The target is a cupin domain-containing protein from a Chloroflexota bacterium. Its site combines hydrophobic side chains on strands with loops carrying polar and charged residues.

Target sequence: MANAIRLSEFKEFDARRPVSKLLYDSDKCRLVLFCLEPGQEISPHTSTSEVVFYGVDGECTVLVGDDTVSLQQQTIVTCPPNLPHGIKTVTRAVVMAVIAPRP

The binder is a helical, 94-residue minibinder that meets this site mainly through its second helix.

Starting sequence: QPIRLSDLSEERIRRLSREELIDVYDQFLNIAYQIALLSGEEPEESTAEERRAEADKLSDESLREFIRRAYRAYKSGIPITPELMRELREKARQ

Structure prediction before any mutation:
Amino acid sequence: MANAIRLSEFKEFDARRPVSKLLYDSDKCRLVLFCLEPGQEISPHTSTSEVVFYGVDGECTVLVGDDTVSLQQQTIVTCPPNLPHGIKTVTRAVVMAVIAPRP
Amino acid sequence: QPIRLSDLSEERIRRLSREELIDVYDQFLNIAYQIALLSGEEPEESTAEERRAEADKLSDESLREFIRRAYRAYKSGIPITPELMRELREKARQ
Repeated sequence: MANAIRLSEFKEFDARRPVSKLLYDSDKCRLVLFCLEPGQEISPHTSTSEVVFYGVDGECTVLVGDDTVSLQQQTIVTCPPNLPHGIKTVTRAVVMAVIAPRP
Repeated sequence: QPIRLSDLSEERIRRLSREELIDVYDQFLNIAYQIALLSGEEPEESTAEERRAEADKLSDESLREFIRRAYRAYKSGIPITPELMRELREKARQ
């Protein structure tokens, strides 16, 4: 049976910190929704997984290695494994991340 | 009102009120949670209320030492990982 996940049901913001929602988690991949107010960020870090960011709402910038790339609505930014990646807001933003493979 | 981690300093940390100490403690734990999620690792599941309740059991001195250590790692560009946070929490409980 197919499962549908409606992102609108998971959007939630907090003035003190980014809100992170685990949408889907299997032994092969993970989907996470991040809801960020202006000024909030997801700190840069490195992992062994590939990460794909999809812009749901608003605009942010994504760090990929030494580069920064705009992530707007209906935009995809791919992050190879073992490169630093992170997110900084430009506006209030909603970003979905796909993490694969699971370590 | 919330203290931004970019505005911290050794001097500022010495002067944080208990409410501010608890808030900053929670902010560092939140960074580790985000890193766990994006790394595909197993995150520690806790609510903001649970994390604040845990922090509330620590003395001001223990919270301040935790924050000082986390801040030094953060300023140095060391990732605020779940492992680092577990180590620092263990030390704070001693």

Every structure here, and every verdict on binding, is computed rather than measured. Each mutant is built on and compared with the incumbent, the best design so far. All swaps are in the binder.

## Mutant 1

What comes of aspartate in place of Asn30, tyrosine in place of Leu37 and aspartate in place of Arg52? Asn30 rests against target Arg17, Leu37 touches target Val32 and bonds through its backbone to target Arg30, and Arg52 has no steady partner.

Result: Binding is far less likely, by the model. No reliable placement emerges, leaving the cause open.

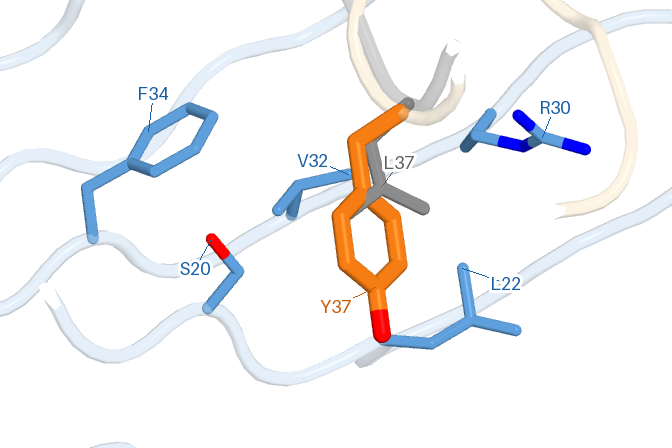
Tyrosine in place of Leu37 near target Arg30, Val32 and Phe34, with the old side chain gray, the new orange and the target blue. In every panel, a dashed line is a polar contact in that particular model; the text follows the consensus of the predictions, so the two can differ.

## Mutant 2

How about alanine in place of Leu37, isoleucine in place of Glu41 and tyrosine in place of Arg51? The first two make backbone hydrogen bonds to target Arg30; Arg51 lies near the like-charged target Arg17.

Result: The combination is predicted to be very damaging, with no dependable docking. Alanine may be too small to cover target Val32.

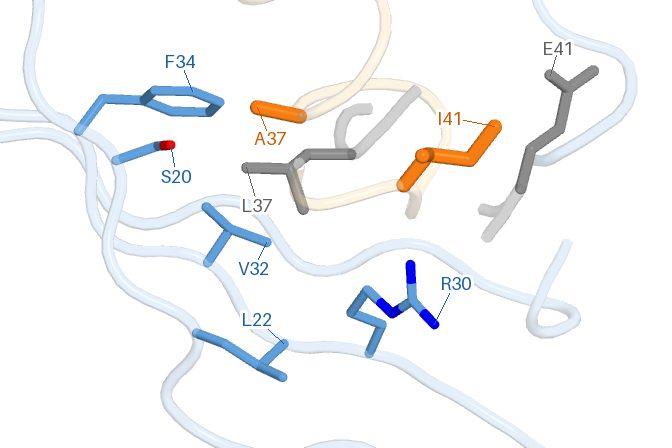
Alanine in place of Leu37 and isoleucine in place of Glu41, near target Arg30 and Val32.

## Mutant 3

What if we put valine in place of Asp23, lysine in place of Gln34 and glycine in place of Glu41? These residues respectively form a salt bridge with target Arg16, lean on target Pro18 and Ile42, and bond to target Arg30.

Result: The mutant is far inferior by the score, its position uncertain. Charge may suit that nonpolar patch poorly.

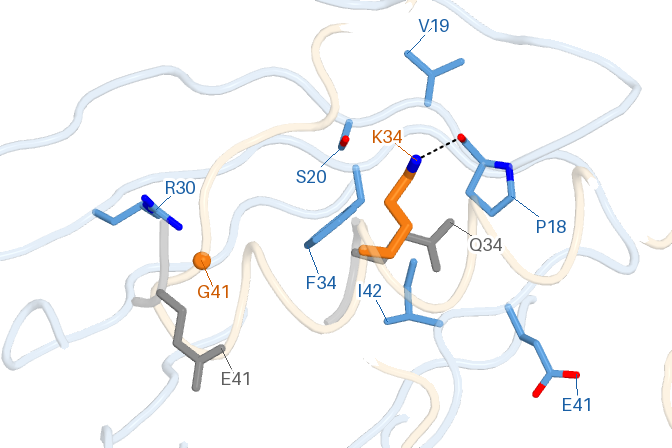
Lysine in place of Gln34 and glycine in place of Glu41, with target Pro18, Arg30 and Ile42.

## Mutant 4

Do histidine in place of Gln34, isoleucine in place of Leu37 and valine in place of Leu38 suit the site? Beside the contacts already described for the first two, Leu38 nestles among target Phe34, His45, Phe53 and Ile99.

Result: The modelled interface deteriorates sharply, leaving no trustworthy arrangement. Isoleucine and valine branch near the backbone and favor helices less than leucine, which may contribute.

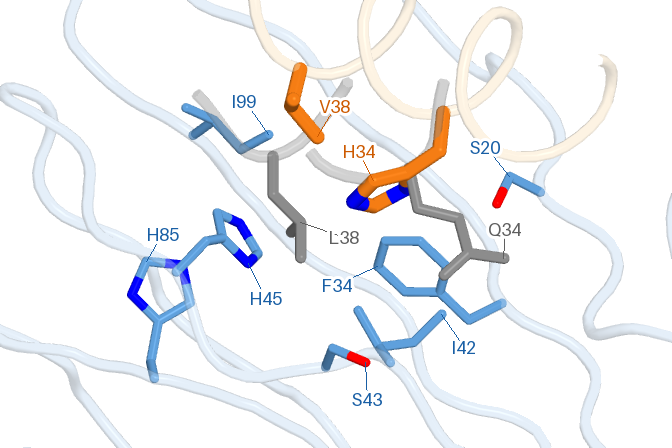
Valine in place of Leu38 and histidine in place of Gln34, near target Phe34, His45 and Ile99.

## Mutant 5

And glutamine in place of Leu37, valine in place of Leu38 and methionine in place of Arg51? The leucines meet the target's hydrophobic strands, while Arg51 faces target Arg17.

Result: Predicted binding falls steeply, without a credible complex. Lost hydrophobic contact plausibly outweighs any relief from repulsion.

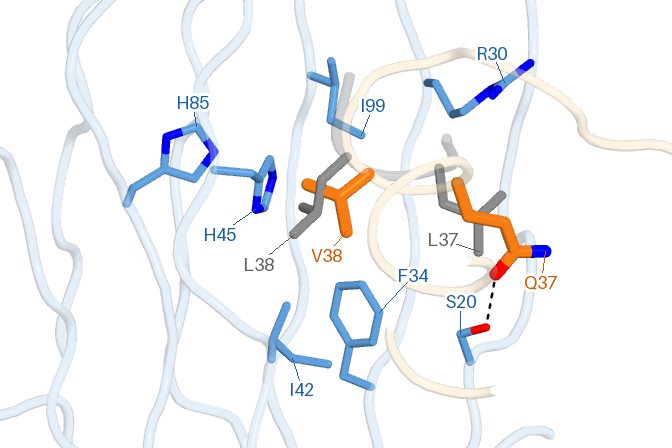
Valine in place of Leu38 and glutamine in place of Leu37, near target Arg30, Phe34 and Ile99.

## Mutant 6

What follows from arginine in place of Leu38 and histidine in place of Ser39? Leu38 occupies the pocket by target Phe53; Ser39 grazes target His45, Ser47 and their neighbors.

Result: This mutant is less likely to bind, by the model, which cannot place it firmly. Burying a charge is probably costly.

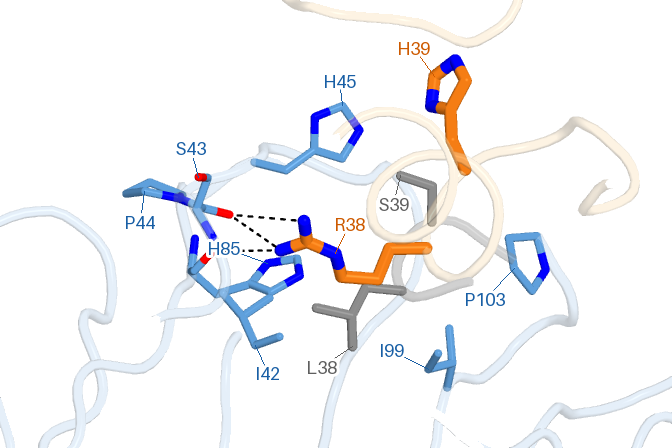
Arginine in place of Leu38 and histidine in place of Ser39, near target His45, Ile99 and Pro103.

## Mutant 7

How do asparagine in place of Asp26 and lysine in place of Leu37 fare? Asp26 forms a salt bridge with target Arg17, and Leu37 lies by target Arg30 and Val32.

Result: They are predicted to be severely damaging, and docking is unresolved. Removing a complementary charge and adding a potentially repulsive one could both hurt.

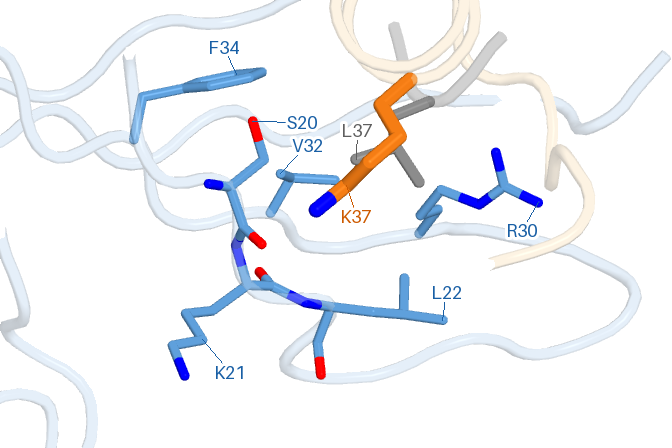
Lysine in place of Leu37, overlaid on the incumbent's pose, near target Arg30 and Val32.

## Mutant 8

What about leucine in place of Gln34 and lysine in place of Glu41? Gln34 contacts target Pro18 and Ile42; Glu41's backbone bonds to target Arg30.

Result: The modelled interface improves, and this becomes the incumbent. Leu34 meets target Pro18 and Phe34, probably a better match for a nonpolar side chain, though neither swap is tested alone. Lys41 keeps the backbone bond. Binder Glu42 gains a salt bridge to target Arg30, while binder Ala36 loses its bond there.

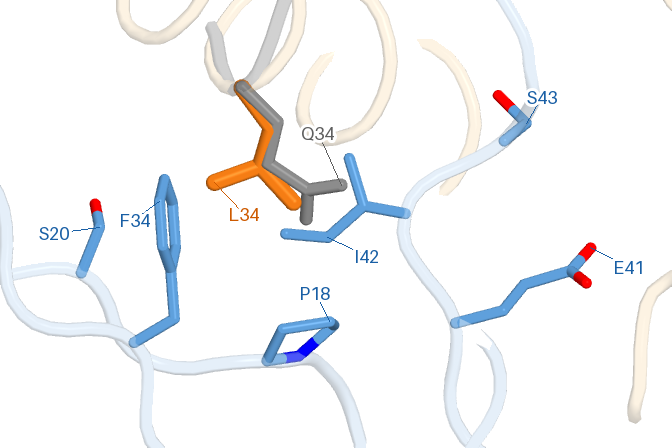
Leucine in place of Gln34, with target Pro18, Phe34 and Ile42.

## Mutant 9

What happens with glutamate in place of Asp26, arginine in place of Leu34 and tyrosine in place of Leu38? Asp26 pairs with target Arg17, and both leucines touch target Phe34.

Result: By the score it is far inferior, with no convincing placement. Arginine's charge and tyrosine's bulk may both disturb the hydrophobic center.

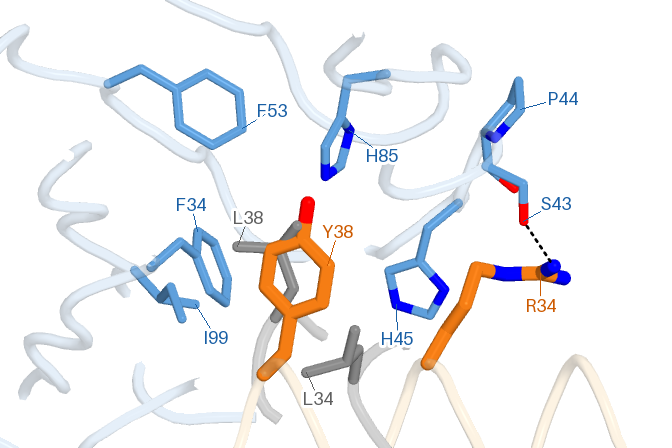
Tyrosine in place of Leu38 and arginine in place of Leu34, near target Phe34, His45 and Phe53.

## Mutant 10

Where do tryptophan in place of Arg4, asparagine in place of Ile31 and leucine in place of Ile80 lead? Loop residues Arg4 and Ile80 have no lasting target contact, and Ile31 only brushes target Ser43.

Result: The mutant is far more likely to bind, by the model, and takes over as incumbent. Trp4 lies against target Arg16, Gly39 and Gln40. Asn31 hydrogen-bonds to target Ser43's backbone and side chain, while Leu80 merely grazes that serine. Binder Tyr74 also gains contact with target Glu41 and Ser43. The broad ring and polar amide plausibly share the credit.

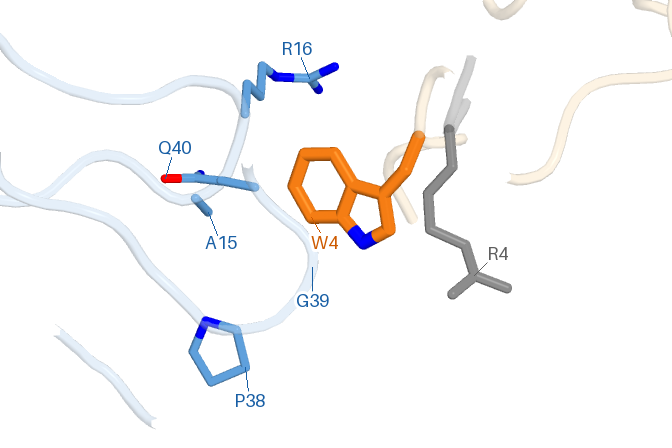
Tryptophan in place of Arg4, with target Arg16, Gly39 and Gln40.

## Mutant 11

What do tyrosine in place of Gln27 and aspartate in place of Leu37 bring? Gln27 skims target Arg16; Leu37's backbone bonds to target Arg30.

Result: The modelled interface deteriorates greatly. Yet Tyr27 reaches target Arg17, Pro18 and Glu41, and Asp37 bonds to target Ser20 and pairs with target Arg30. Binder Leu38 loses target Ile99, so the polar gains may cost hydrophobic fit.

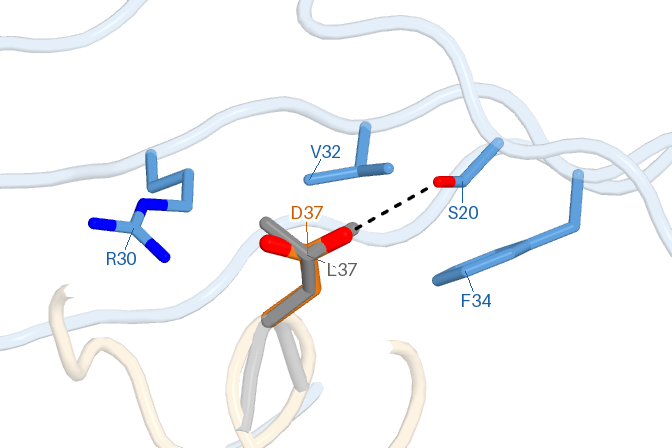
Aspartate in place of Leu37, with target Ser20, Arg30 and Val32.

## Mutant 12

How does the site take glutamine in place of Asn31 and methionine in place of Leu34? Asn31 bonds to target Ser43, and Leu34 covers target Pro18, Phe34 and Ile42.

Result: The swaps are predicted to be tolerated, with little change, and the incumbent stays. Gln31 bonds to the backbone of target Glu41 and Ser43, and Met34 covers the same patch. Preserved chemistry is the likely reason.

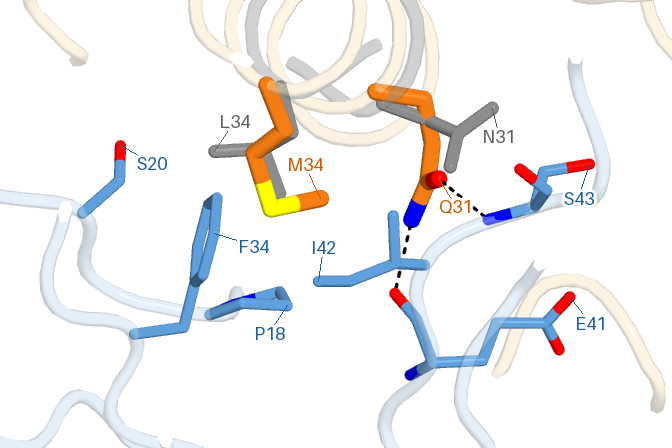
Methionine in place of Leu34 and glutamine in place of Asn31, with target Pro18, Phe34 and Ser43.

## Mutant 13

What about alanine in place of Asn31 and methionine in place of Glu42? Asn31 bonds to target Ser43; Glu42 forms salt bridges with target Arg30 and Arg102, near the like-charged target Asp25.

Result: Binding becomes much less likely, by the model. Ala31 has no steady contact and Met42 only brushes the charged cluster, so lost polar bonds probably explain it.

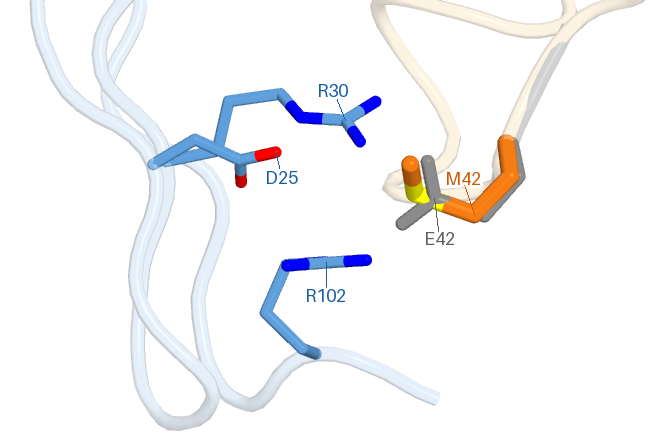
Methionine in place of Glu42, with target Asp25, Arg30 and Arg102.

## Mutant 14

What if we combine lysine in place of Leu34, tyrosine in place of Leu37 and isoleucine in place of Glu42? Leu34 covers the patch by target Pro18, while Leu37 and Glu42 engage target Arg30.

Result: The score puts it far below the incumbent. Lys34 bonds to target Pro18 and Ser20, and Tyr37 spreads over target Leu22, Val32 and Phe34, but Ile42 cannot form salt bridges. Added contact apparently fails to offset that loss or a partly buried lysine.

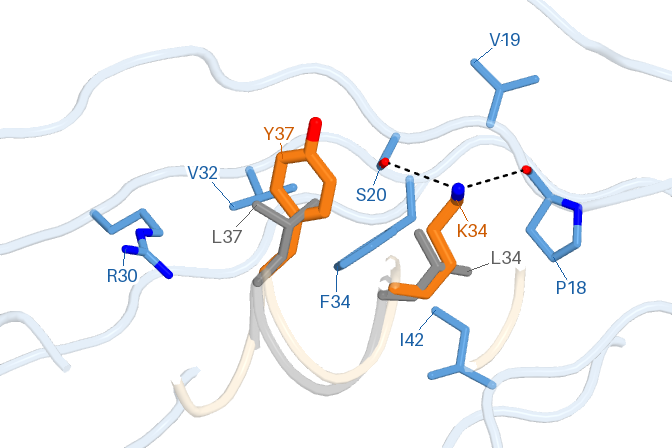
Lysine in place of Leu34 and tyrosine in place of Leu37, with target Pro18, Ser20 and Phe34.

## Mutant 15

How do isoleucine in place of Gln27, glutamine in place of Lys41 and histidine in place of Tyr74 compare? Gln27 skims target Arg16, Lys41's backbone bonds to target Arg30, and Tyr74 bonds to target Glu41 and touches target Ser43.

Result: The set is predicted to be damaging. Ile27 and Gln41 behave as their predecessors do, but His74 only grazes target Ser43 and Pro44, suggesting that tyrosine's reach matters.

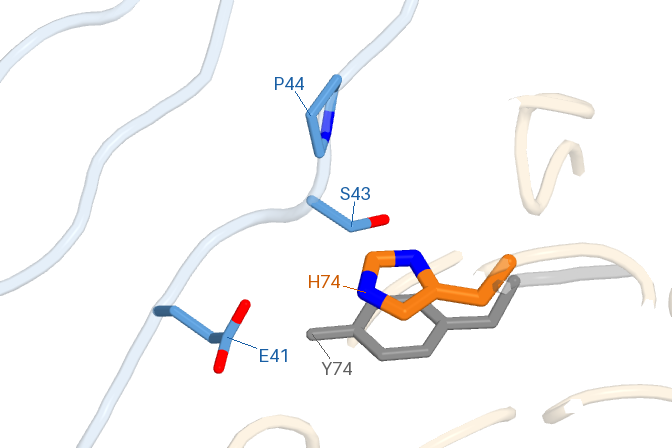
Histidine in place of Tyr74, with target Glu41, Ser43 and Pro44.

## Mutant 16

What comes of glutamate in place of Lys41, glutamate in place of Ala48 and aspartate in place of Pro79? Lys41's backbone bonds to target Arg30, Ala48 lightly touches target Arg17, and Pro79 rests on target His45.

Result: Superior by the score, this becomes the incumbent. The restored Glu41 keeps the backbone bond. Glu48 pairs with target Arg16 and Arg17, despite nearby target Asp14, while binder Asp23 loses its salt bridge. Asp79 retains target His45 and hydrogen-bonds to target Thr46. Both new acidic contacts probably help.

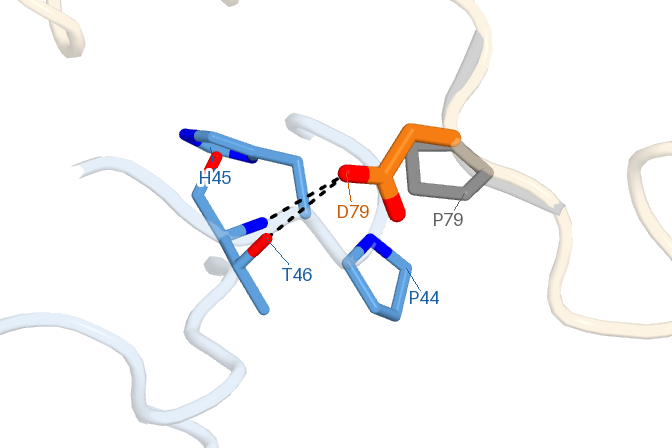
Aspartate in place of Pro79, with target His45 and Thr46.

## Mutant 17

What happens with glutamate in place of Asp26, isoleucine in place of Asn31 and proline in place of Asp79? The old residues bond to target Arg17, Ser43 and Thr46, respectively.

Result: The modelled interface deteriorates markedly. Glu26 keeps the salt bridge, but Ile31 and Pro79 give up the hydrogen bonds, the likelier cause.

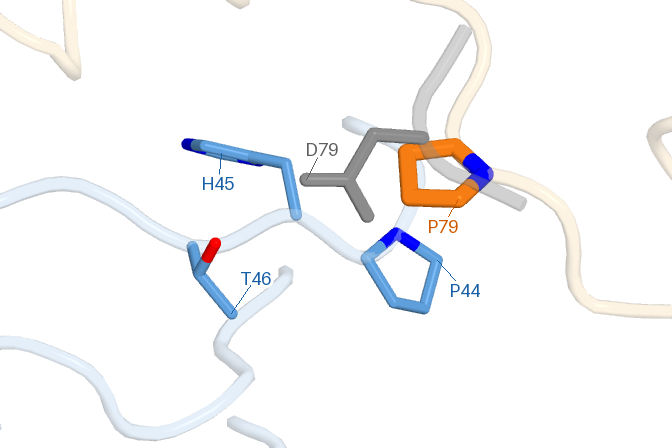
Proline in place of Asp79, with target Pro44, His45 and Thr46.

## The design and its target

Mutant 16 is best overall, far superior to the start by the score and with a confidently predicted interface. It carries forward Trp4, Asn31, Leu34, Glu48, Asp79 and Leu80.

Final sequence: QPIWLSDLSEERIRRLSREELIDVYDQFLNNAYLIALLSGEEPEESTEEERRAEADKLSDESLREFIRRAYRAYKSGIDLTPELMRELREKARQ

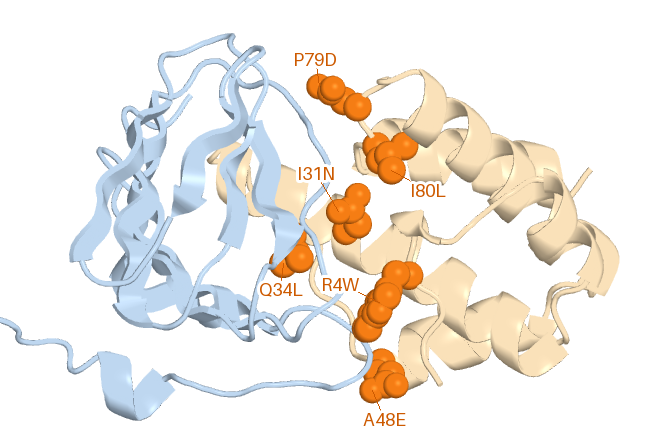
The final complex, target pale blue and binder pale orange, with side chains that differ from the start as orange spheres.

Since the swaps come in groups, each position's role is an inference. The predictions favor a hydrophobic center on the binder's second helix: leucine or methionine at 34, and leucines at 37 and 38, against the surface around target Phe34. Binder position 41 bonds through its backbone and accepts either charge.

Around that center, they favor binder Trp4 by target Gly39 and Gln40, an amide at 31 for target Ser43, Tyr74 for target Glu41, and Asp79 for target Thr46. Acidic binder residues at 26, 42 and 48 complement the target's arginines.

By the same predictions, avoid charging the hydrophobic center, resizing binder Leu38, or trading the surrounding salt bridges and hydrogen bonds for nonpolar side chains.